Client: The target is octanoyltransferase from Porphyromonas: MPYATGLALQEQLFNEALPRKRELEPARHALISLTHTPVITMGKHADPHNILFSKDVLTERGVELHHTSRGGDVTYHGPGQLTVYPIIDLEDLGIGVKKYVWSLEEAVMKLLAEYGFRNTTRIEGASGVWVPGERSYDKVCAVGIYCSKYITMHGLALNVDLDTSIYNLINPCGFTDKGVTTMERLLSSSLPPMEDIEKRLIELLAQEWGISRIELATF

The starting minibinder is: MPEISAKDWLKSLGLTPKPGPDESVGIFPFEVDPESREERRERLRNSSDYNPALRDGEDYDNDDLR

Predicted starting complex, target first:
């Protein structure tokens, strides 16, 4: 899915939730799962110097460039990355924003542990799910959120089997000493299908939030 | 009331997803138990994670974590 199409979907659901909140109507929540076509996004506080190539080079490589409202610096989305955008009213769930970010990380850490990889960690000041590397930490899941009136946008991006060479175009999260990894690299022949990863991650997120019933809607 | 599909729900909102080649999108709508809503809201208001500025319409992102 092109980035702009996924953003428009998020904005539609977000803008539906605001009137319901003002009118004291029952909250509606949704998780969006997708894979984007190649795109580099710049967060609200991004340093443009973390984009290492010109816009023309990015265009020649089929990589879009977008500015976003999420937290964090520069990141990449593309084939082999599972992106989940929770559009939820945290106030209706009874959880704060710090707990929300923590829950995104926890669901992914639990997912990896279920597939046999437990050597994941959090880093203070650097949202996401990290794996100890030889000299530093490698990110397996990016987390960047936006929240207003307790309604969320953006979310997480889990590196399943993407081509990590694309990260030579950016300094991810503004850190020159940190790397990226994938579930394929961590799990090798034990890597489950993307469909199974998606289904289980949605279930684990629901468990973190005490949601007893969550079902895929279809187009 | 019977559940409507997310496709019908999205159509009722005027959403028209633009399909791409090999495009796949999942949408997982849910509701939370209305009977415990005030209990959950009170729990949030009493937590150290409560931020009244968010209710007042200020923006927050994960760079604002403390």
């Amino acid at each position: 899915m092109p980035y702009a199409t996924g953003l428009a979907l998020q904005e539609q659901l977000f803008n539906e939730a605001l009137p319901r909140k003002r009118e004291l109507e029952p909250a509606r929540h949704a998780l969006i799962s997708l894979t984007h076509t190649p795109v580099i996004t710049m967060g609200k506080h991004a340093d443009p110097h973390n984009i290492l190539f010109s816009k023309d080079v990015l265009t020649e490589r089929g990589v879009e460039l977008h500015h976003t409202s999420r937290g964090g610096d520069v990141t990449y989305h593309g084939p082999g990355q599972l992106t989940v955008y929770p559009i939820i009213d945290l106030e209706d769930l009874g959880i704060g924003v710090k707990k929300y970010v923590w829950s995104l990380e926890e669901a992914v850490m639990k997912l990896l542990a279920e597939y046999g990889f437990r050597n994941t960690t959090r880093i203070e000041g650097a949202s996401g799910v990290w794996v100890p590397g030889e000299r530093s930490y490698d990110k397996v899941c990016a987390v960047g959120i936006y929240c207003s009136k307790y309604i969320t946008m953006h979310g997480l991006a889990l590196n399943v089997d993407l081509d990590t060479s694309i990260y030579n175009l950016i300094n991810p999260c503004g850190f020159t000493d940190k790397g990226v990894t994938t579930m394929e690299r961590l799990l090798s022949s034990s890597l489950p299908p993307m469909e199974d990863i998606e289904k289980r991650l949605i279930e684990l997120l629901a468990q973190e939030w005490g949601i007893s019933r969550i079902e895929l809607a279809t187009f | 009331m019977p559940e409507i599909s997310a496709k019908d729900w999205l159509k009722s909102l005027g959403l028209t997803p633009k399909p791409g080649p090999d495009e796949s999108v999942g949408i997982f709508p849910f509701e939370v138990d209305p009977e415990s809503r005030e209990e959950r809201r009170e729990r949030l208001r009493n937590s150290s994670d409560y931020n009244p500025a968010l209710r007042d319409g200020e923006d927050y992102d994960n760079d604002d974590l403390r």

Consultant: All structures and binding effects here are computed predictions, not measurements.

Client: Does Lys18 to Thr make this a weaker binder?

Consultant: No, predicted binding is about the same. Neither residue keeps a steady hold on the target from this loop, and the start remains the running best.

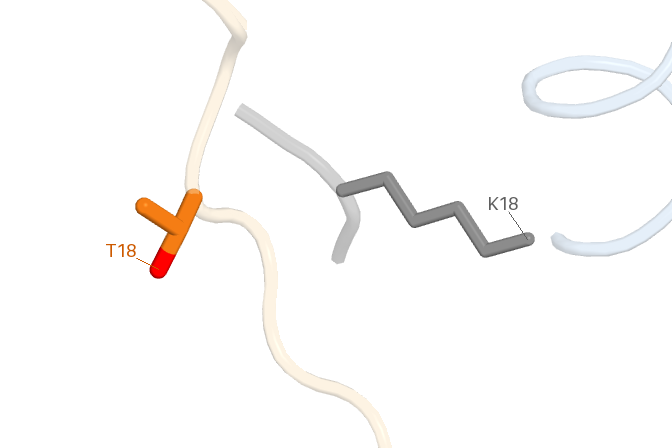
Lys18 to Thr, overlaid with the old side chain gray and the new orange; target residues, blue elsewhere, are too distant to appear. These views use one predicted model apiece and draw its polar contacts as dashes; the description keeps to bonds found in a majority of the models.

Client: True or false: Asn51 to His would cost some binding.

Consultant: False; modelled binding is retained. This loop position hydrogen-bonds to target Tyr150 through its backbone, which histidine does too.

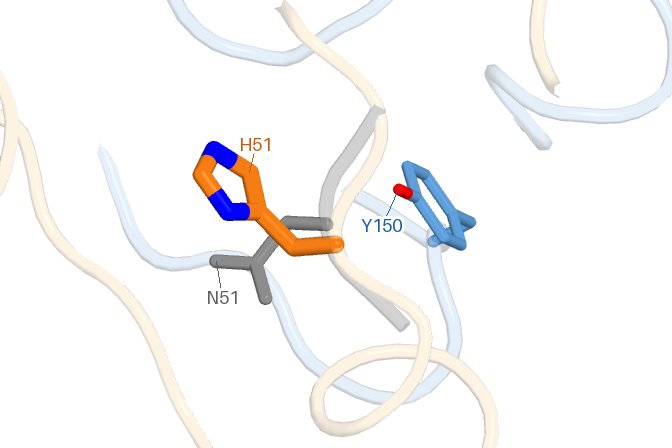
Asn51 to His beside target Tyr150.

Client: Is binding worse or better with Arg41 to Met?

Consultant: Neither, by prediction. In the binder's second helix, arginine forms a salt bridge with target Glu91 but sits near the target's positive Lys21. Methionine only grazes Glu91, so lost attraction and relieved repulsion may cancel.

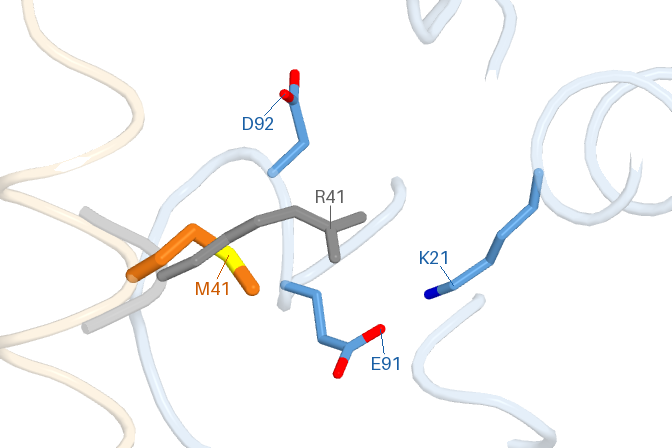
Arg41 to Met with target Lys21, Glu91 and Asp92.

Client: Does Lys7 to Gln strengthen the hold?

Consultant: No, computed binding stays roughly level. Lysine, in the first helix, just brushes the target's end. Glutamine rests against target Ala217 and hydrogen-bonds to Thr218, yet these contacts bring no evident benefit.

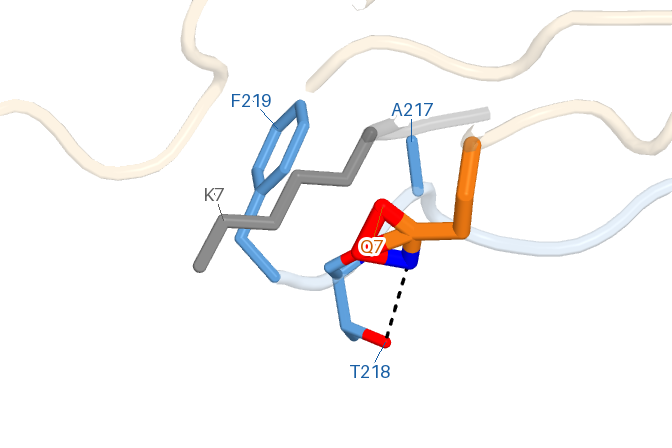
Lys7 to Gln, overlaid, with target Ala217, Thr218 and Phe219.

Client: Does Glu3 to Tyr weaken the binder?

Consultant: No, expected binding is unchanged. Neither side chain steadily engages the target from the first strand.

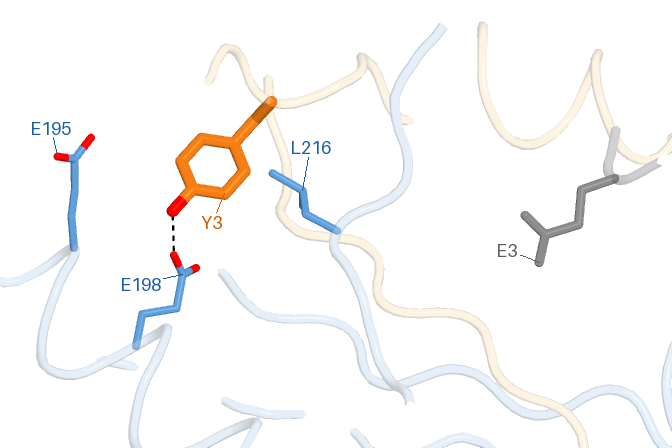
Glu3 to Tyr, overlaid, with target Glu195, Glu198 and Leu216.

Client: True or false: Glu23 to Asp would sacrifice binding.

Consultant: False; predicted binding holds. The shorter loop side chain gives up only a faint touch on target Met1.

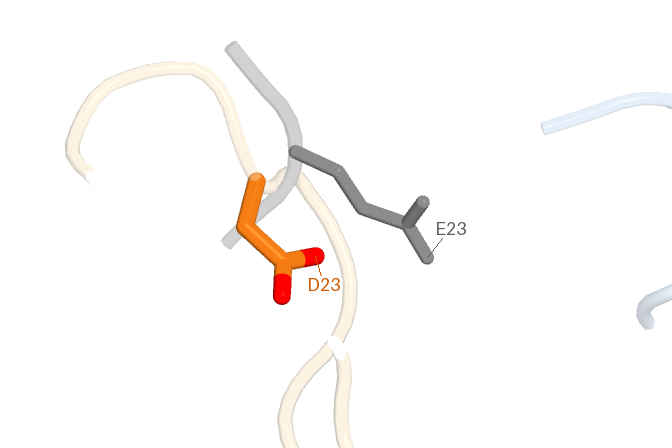
Glu23 to Asp, overlaid, with no target residue near enough to draw.

Client: Is binding worse or better with Lys7 to Ala plus Glu23 to Pro?

Consultant: Neither, as modelled. Both positions have marginal target contact before and little or none after. Binder Ser24 gains a backbone hydrogen bond with target Thr35, without shifting the outcome.

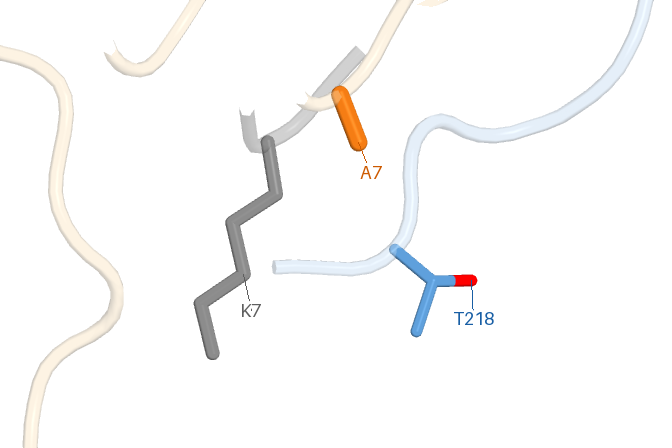
Lys7 to Ala, overlaid, with target Thr218.

Client: Do Ala6 to Ile and Leu44 to Lys together tighten the grip?

Consultant: No, predicted binding stays about where it was. Binder Ile6 newly reaches target Arg28. In the second helix, Lys44 gains a salt bridge with target Glu91 but loses leucine's packing against Ile95 and Tyr150, while binder Arg40 loses its bonds to target Asp92. Gains and losses may offset each other.

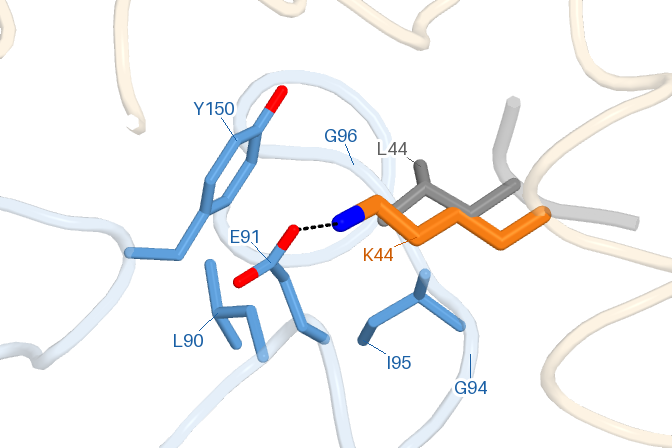
Leu44 to Lys with target Glu91, Gly94, Ile95 and Tyr150.

Client: Does Glu23 to Leu make binding weaker?

Consultant: No, computed binding is much the same. Like glutamate, leucine merely skims the target, here at Met1, Thr35 and Thr37. The start is still the running best.

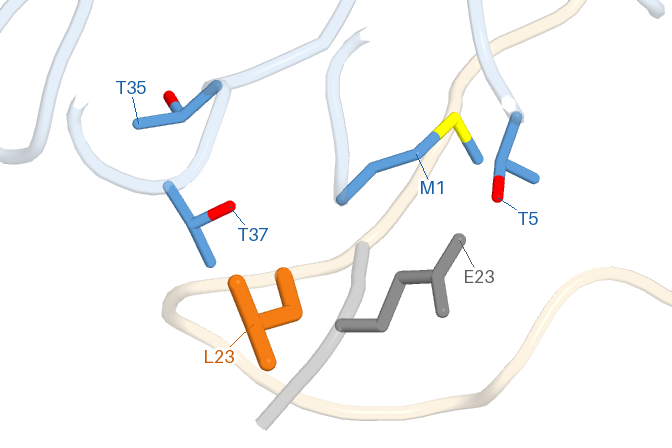
Glu23 to Leu with target Met1, Thr35 and Thr37.

Client: True or false: Gly26 to Lys would cost some binding.

Consultant: False; the variant gains predicted binding and becomes the running best. This second-strand position keeps its backbone hydrogen bond with target Ser33. Lysine adds salt bridges to target Glu195 and Glu198 and lies against Leu216, so its positive tip and hydrocarbon stem probably both suit a site that glycine leaves empty. Binder Met1 also settles onto target residues Ile214 through Leu216.

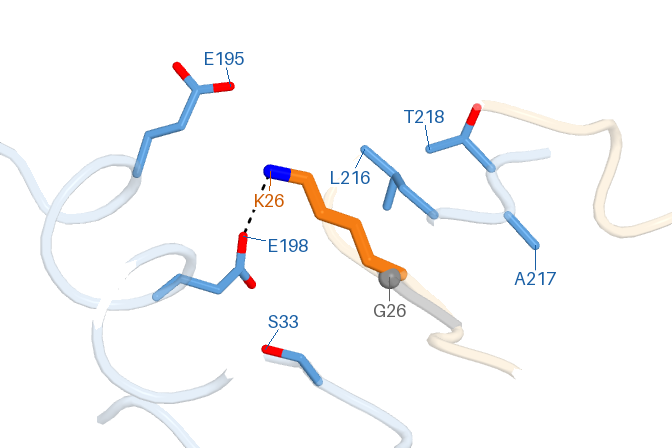
Gly26 to Lys with target Ser33, Glu195, Glu198 and Leu216.

Client: With Lys26 carried forward, is binding worse or better with Phe28 to Leu?

Consultant: Far worse, by prediction, so Phe28 stays. Leucine keeps this strand's backbone bond to target Leu31 and still meets Leu31, Ile202, Ile214 and Leu216. However, it no longer reaches target Ser33, and binder Met1 loses its packing. The smaller side chain probably fills this hydrophobic patch less well than the broad ring.

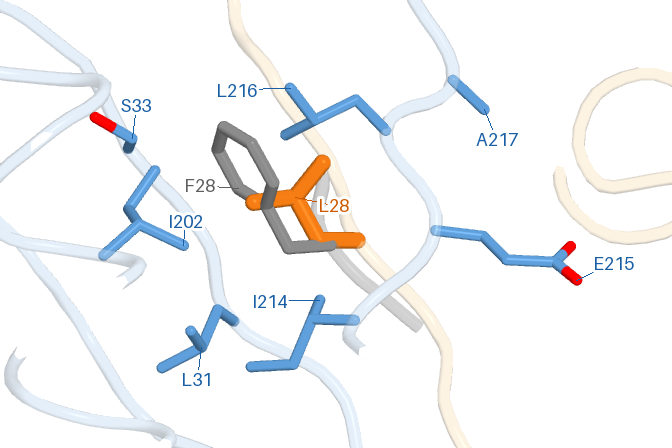
Phe28 to Leu with target Leu31, Ser33, Ile202, Ile214 and Leu216.

Client: Do Lys18 to Asp and Asp61 to Phe strengthen the hold?

Consultant: Yes, modelled binding strengthens, and both join the running best. Position 18 goes from glancing contact to none that lasts. Loop residue Asp61 rests only on target Gly71 in the previous running best, whereas phenylalanine also covers Lys44, Ser69, Arg70 and Tyr146. That wider packing is a plausible cause, but neither swap is tested alone.

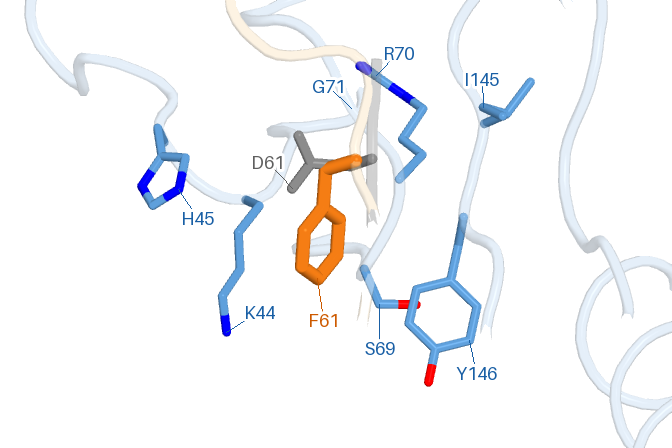
Asp61 to Phe with target Lys44, Ser69, Arg70, Gly71 and Tyr146.

Client: Do Arg55 to Lys and Leu65 to Phe weaken that design?

Consultant: No, expected binding is unchanged, and neither is kept. Lys55, in the third helix, preserves the contact with target Tyr150 and adds a salt bridge to Glu91. In the binder's tail, Phe65 loses leucine's light touch on target Gly72 and Gly125.

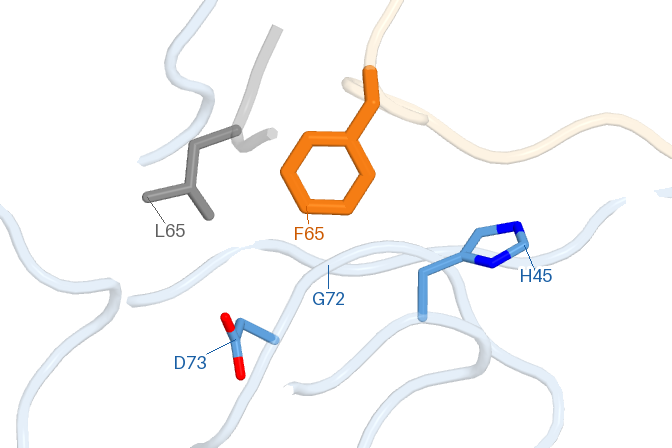
Leu65 to Phe, overlaid, with target His45, Gly72 and Asp73.

Client: True or false: Pro21 to Leu would give up some binding.

Consultant: False; predicted binding improves, making this the running best. Proline has no stable target contact, while leucine reaches from the loop to target Met1, Thr5, Leu9 and Phe219. Covering this largely nonpolar patch seems to outweigh the contacts lost by binder Pro19 and Asp22.

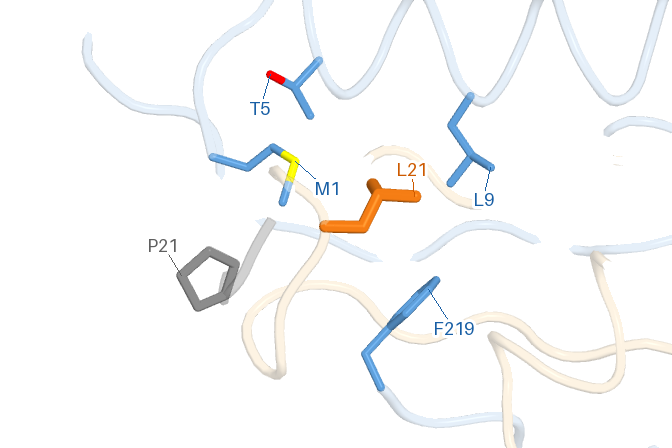
Pro21 to Leu, overlaid, with target Met1, Thr5, Leu9 and Phe219.

Client: Is binding worse or better with Gly20 to Leu?

Consultant: Neither, as computed. Although next to binder Leu21, this leucine only grazes target Met1 and Thr5, as glycine does. A hydrophobic side chain presumably needs a surface within reach to help.

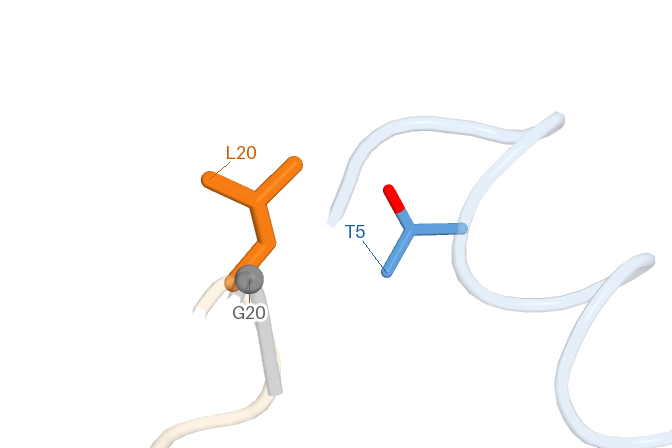
Gly20 to Leu with target Thr5.

Client: Does Asp64 to Pro strengthen binding?

Consultant: No, predicted binding stays roughly level. Aspartate in the tail hydrogen-bonds to target His45, while proline scarcely meets it, suggesting that bond is dispensable.

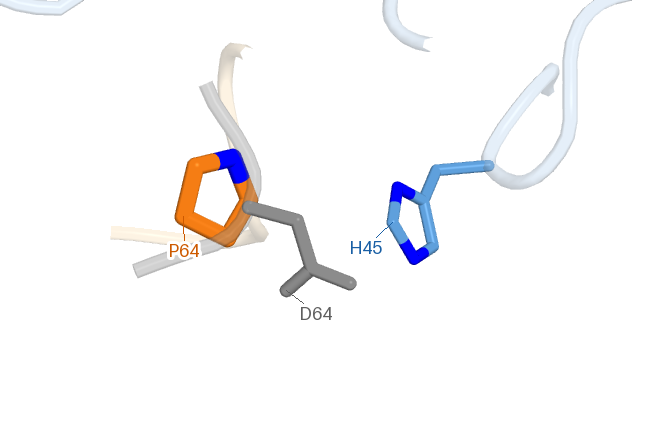
Asp64 to Pro with target His45.

Client: Does Leu54 to Glu make this a weaker binder?

Consultant: Yes, it is predicted to be weaker, so Leu54 stays. From the third helix, leucine nestles against target Val97, Cys147, Ser148 and Tyr150. Glutamate keeps the backbone bond to target Lys149 and adds a hydrogen bond to Tyr150, but packs against only that tyrosine. A charged group is probably a poor substitute on this partly hydrophobic surface.

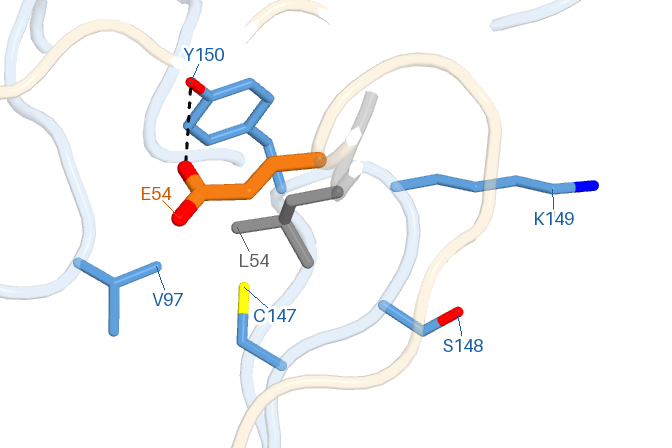
Leu54 to Glu with target Val97, Cys147, Ser148, Lys149 and Tyr150.

Client: Which variant is best overall?

Consultant: The one combining Gly26 to Lys, Lys18 to Asp, Asp61 to Phe and Pro21 to Leu. Its predicted binding is far better than the start's, and its interface is modelled with confidence.

Its sequence is: MPEISAKDWLKSLGLTPDPGLDESVKIFPFEVDPESREERRERLRNSSDYNPALRDGEDYFNDDLR

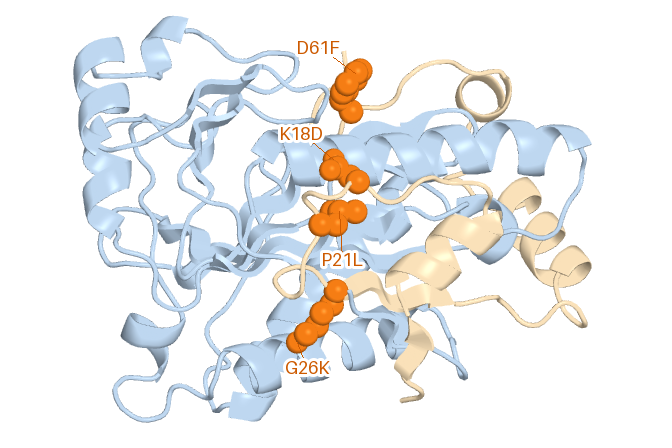
The whole final complex, with the target pale blue, the binder pale orange and the side chains that differ from the start as orange spheres.

Client: What does this target want from a binder?

Consultant: The predictions favor a binder strand at positions 26 to 30 whose backbone pairs with the target's strands. On it, they favor lysine at 26, facing target Glu198, and phenylalanine at 28, on the hydrophobic patch around target Leu31. Elsewhere they favor leucine at 21, against target Leu9 and Phe219, and leucine at 54, against target Val97 and Tyr150. Phenylalanine at 61 also looks useful, though it is seen only alongside Asp18.

They argue against shrinking binder Phe28 to leucine or putting glutamate at 54. The swaps tried at marginal binder positions such as 3, 20 and 23 change little, and an added hydrogen bond or salt bridge does not by itself ensure a gain. Predicted binding tends to improve where a side chain covers more of a chemically matching surface while the backbone pairing stays intact.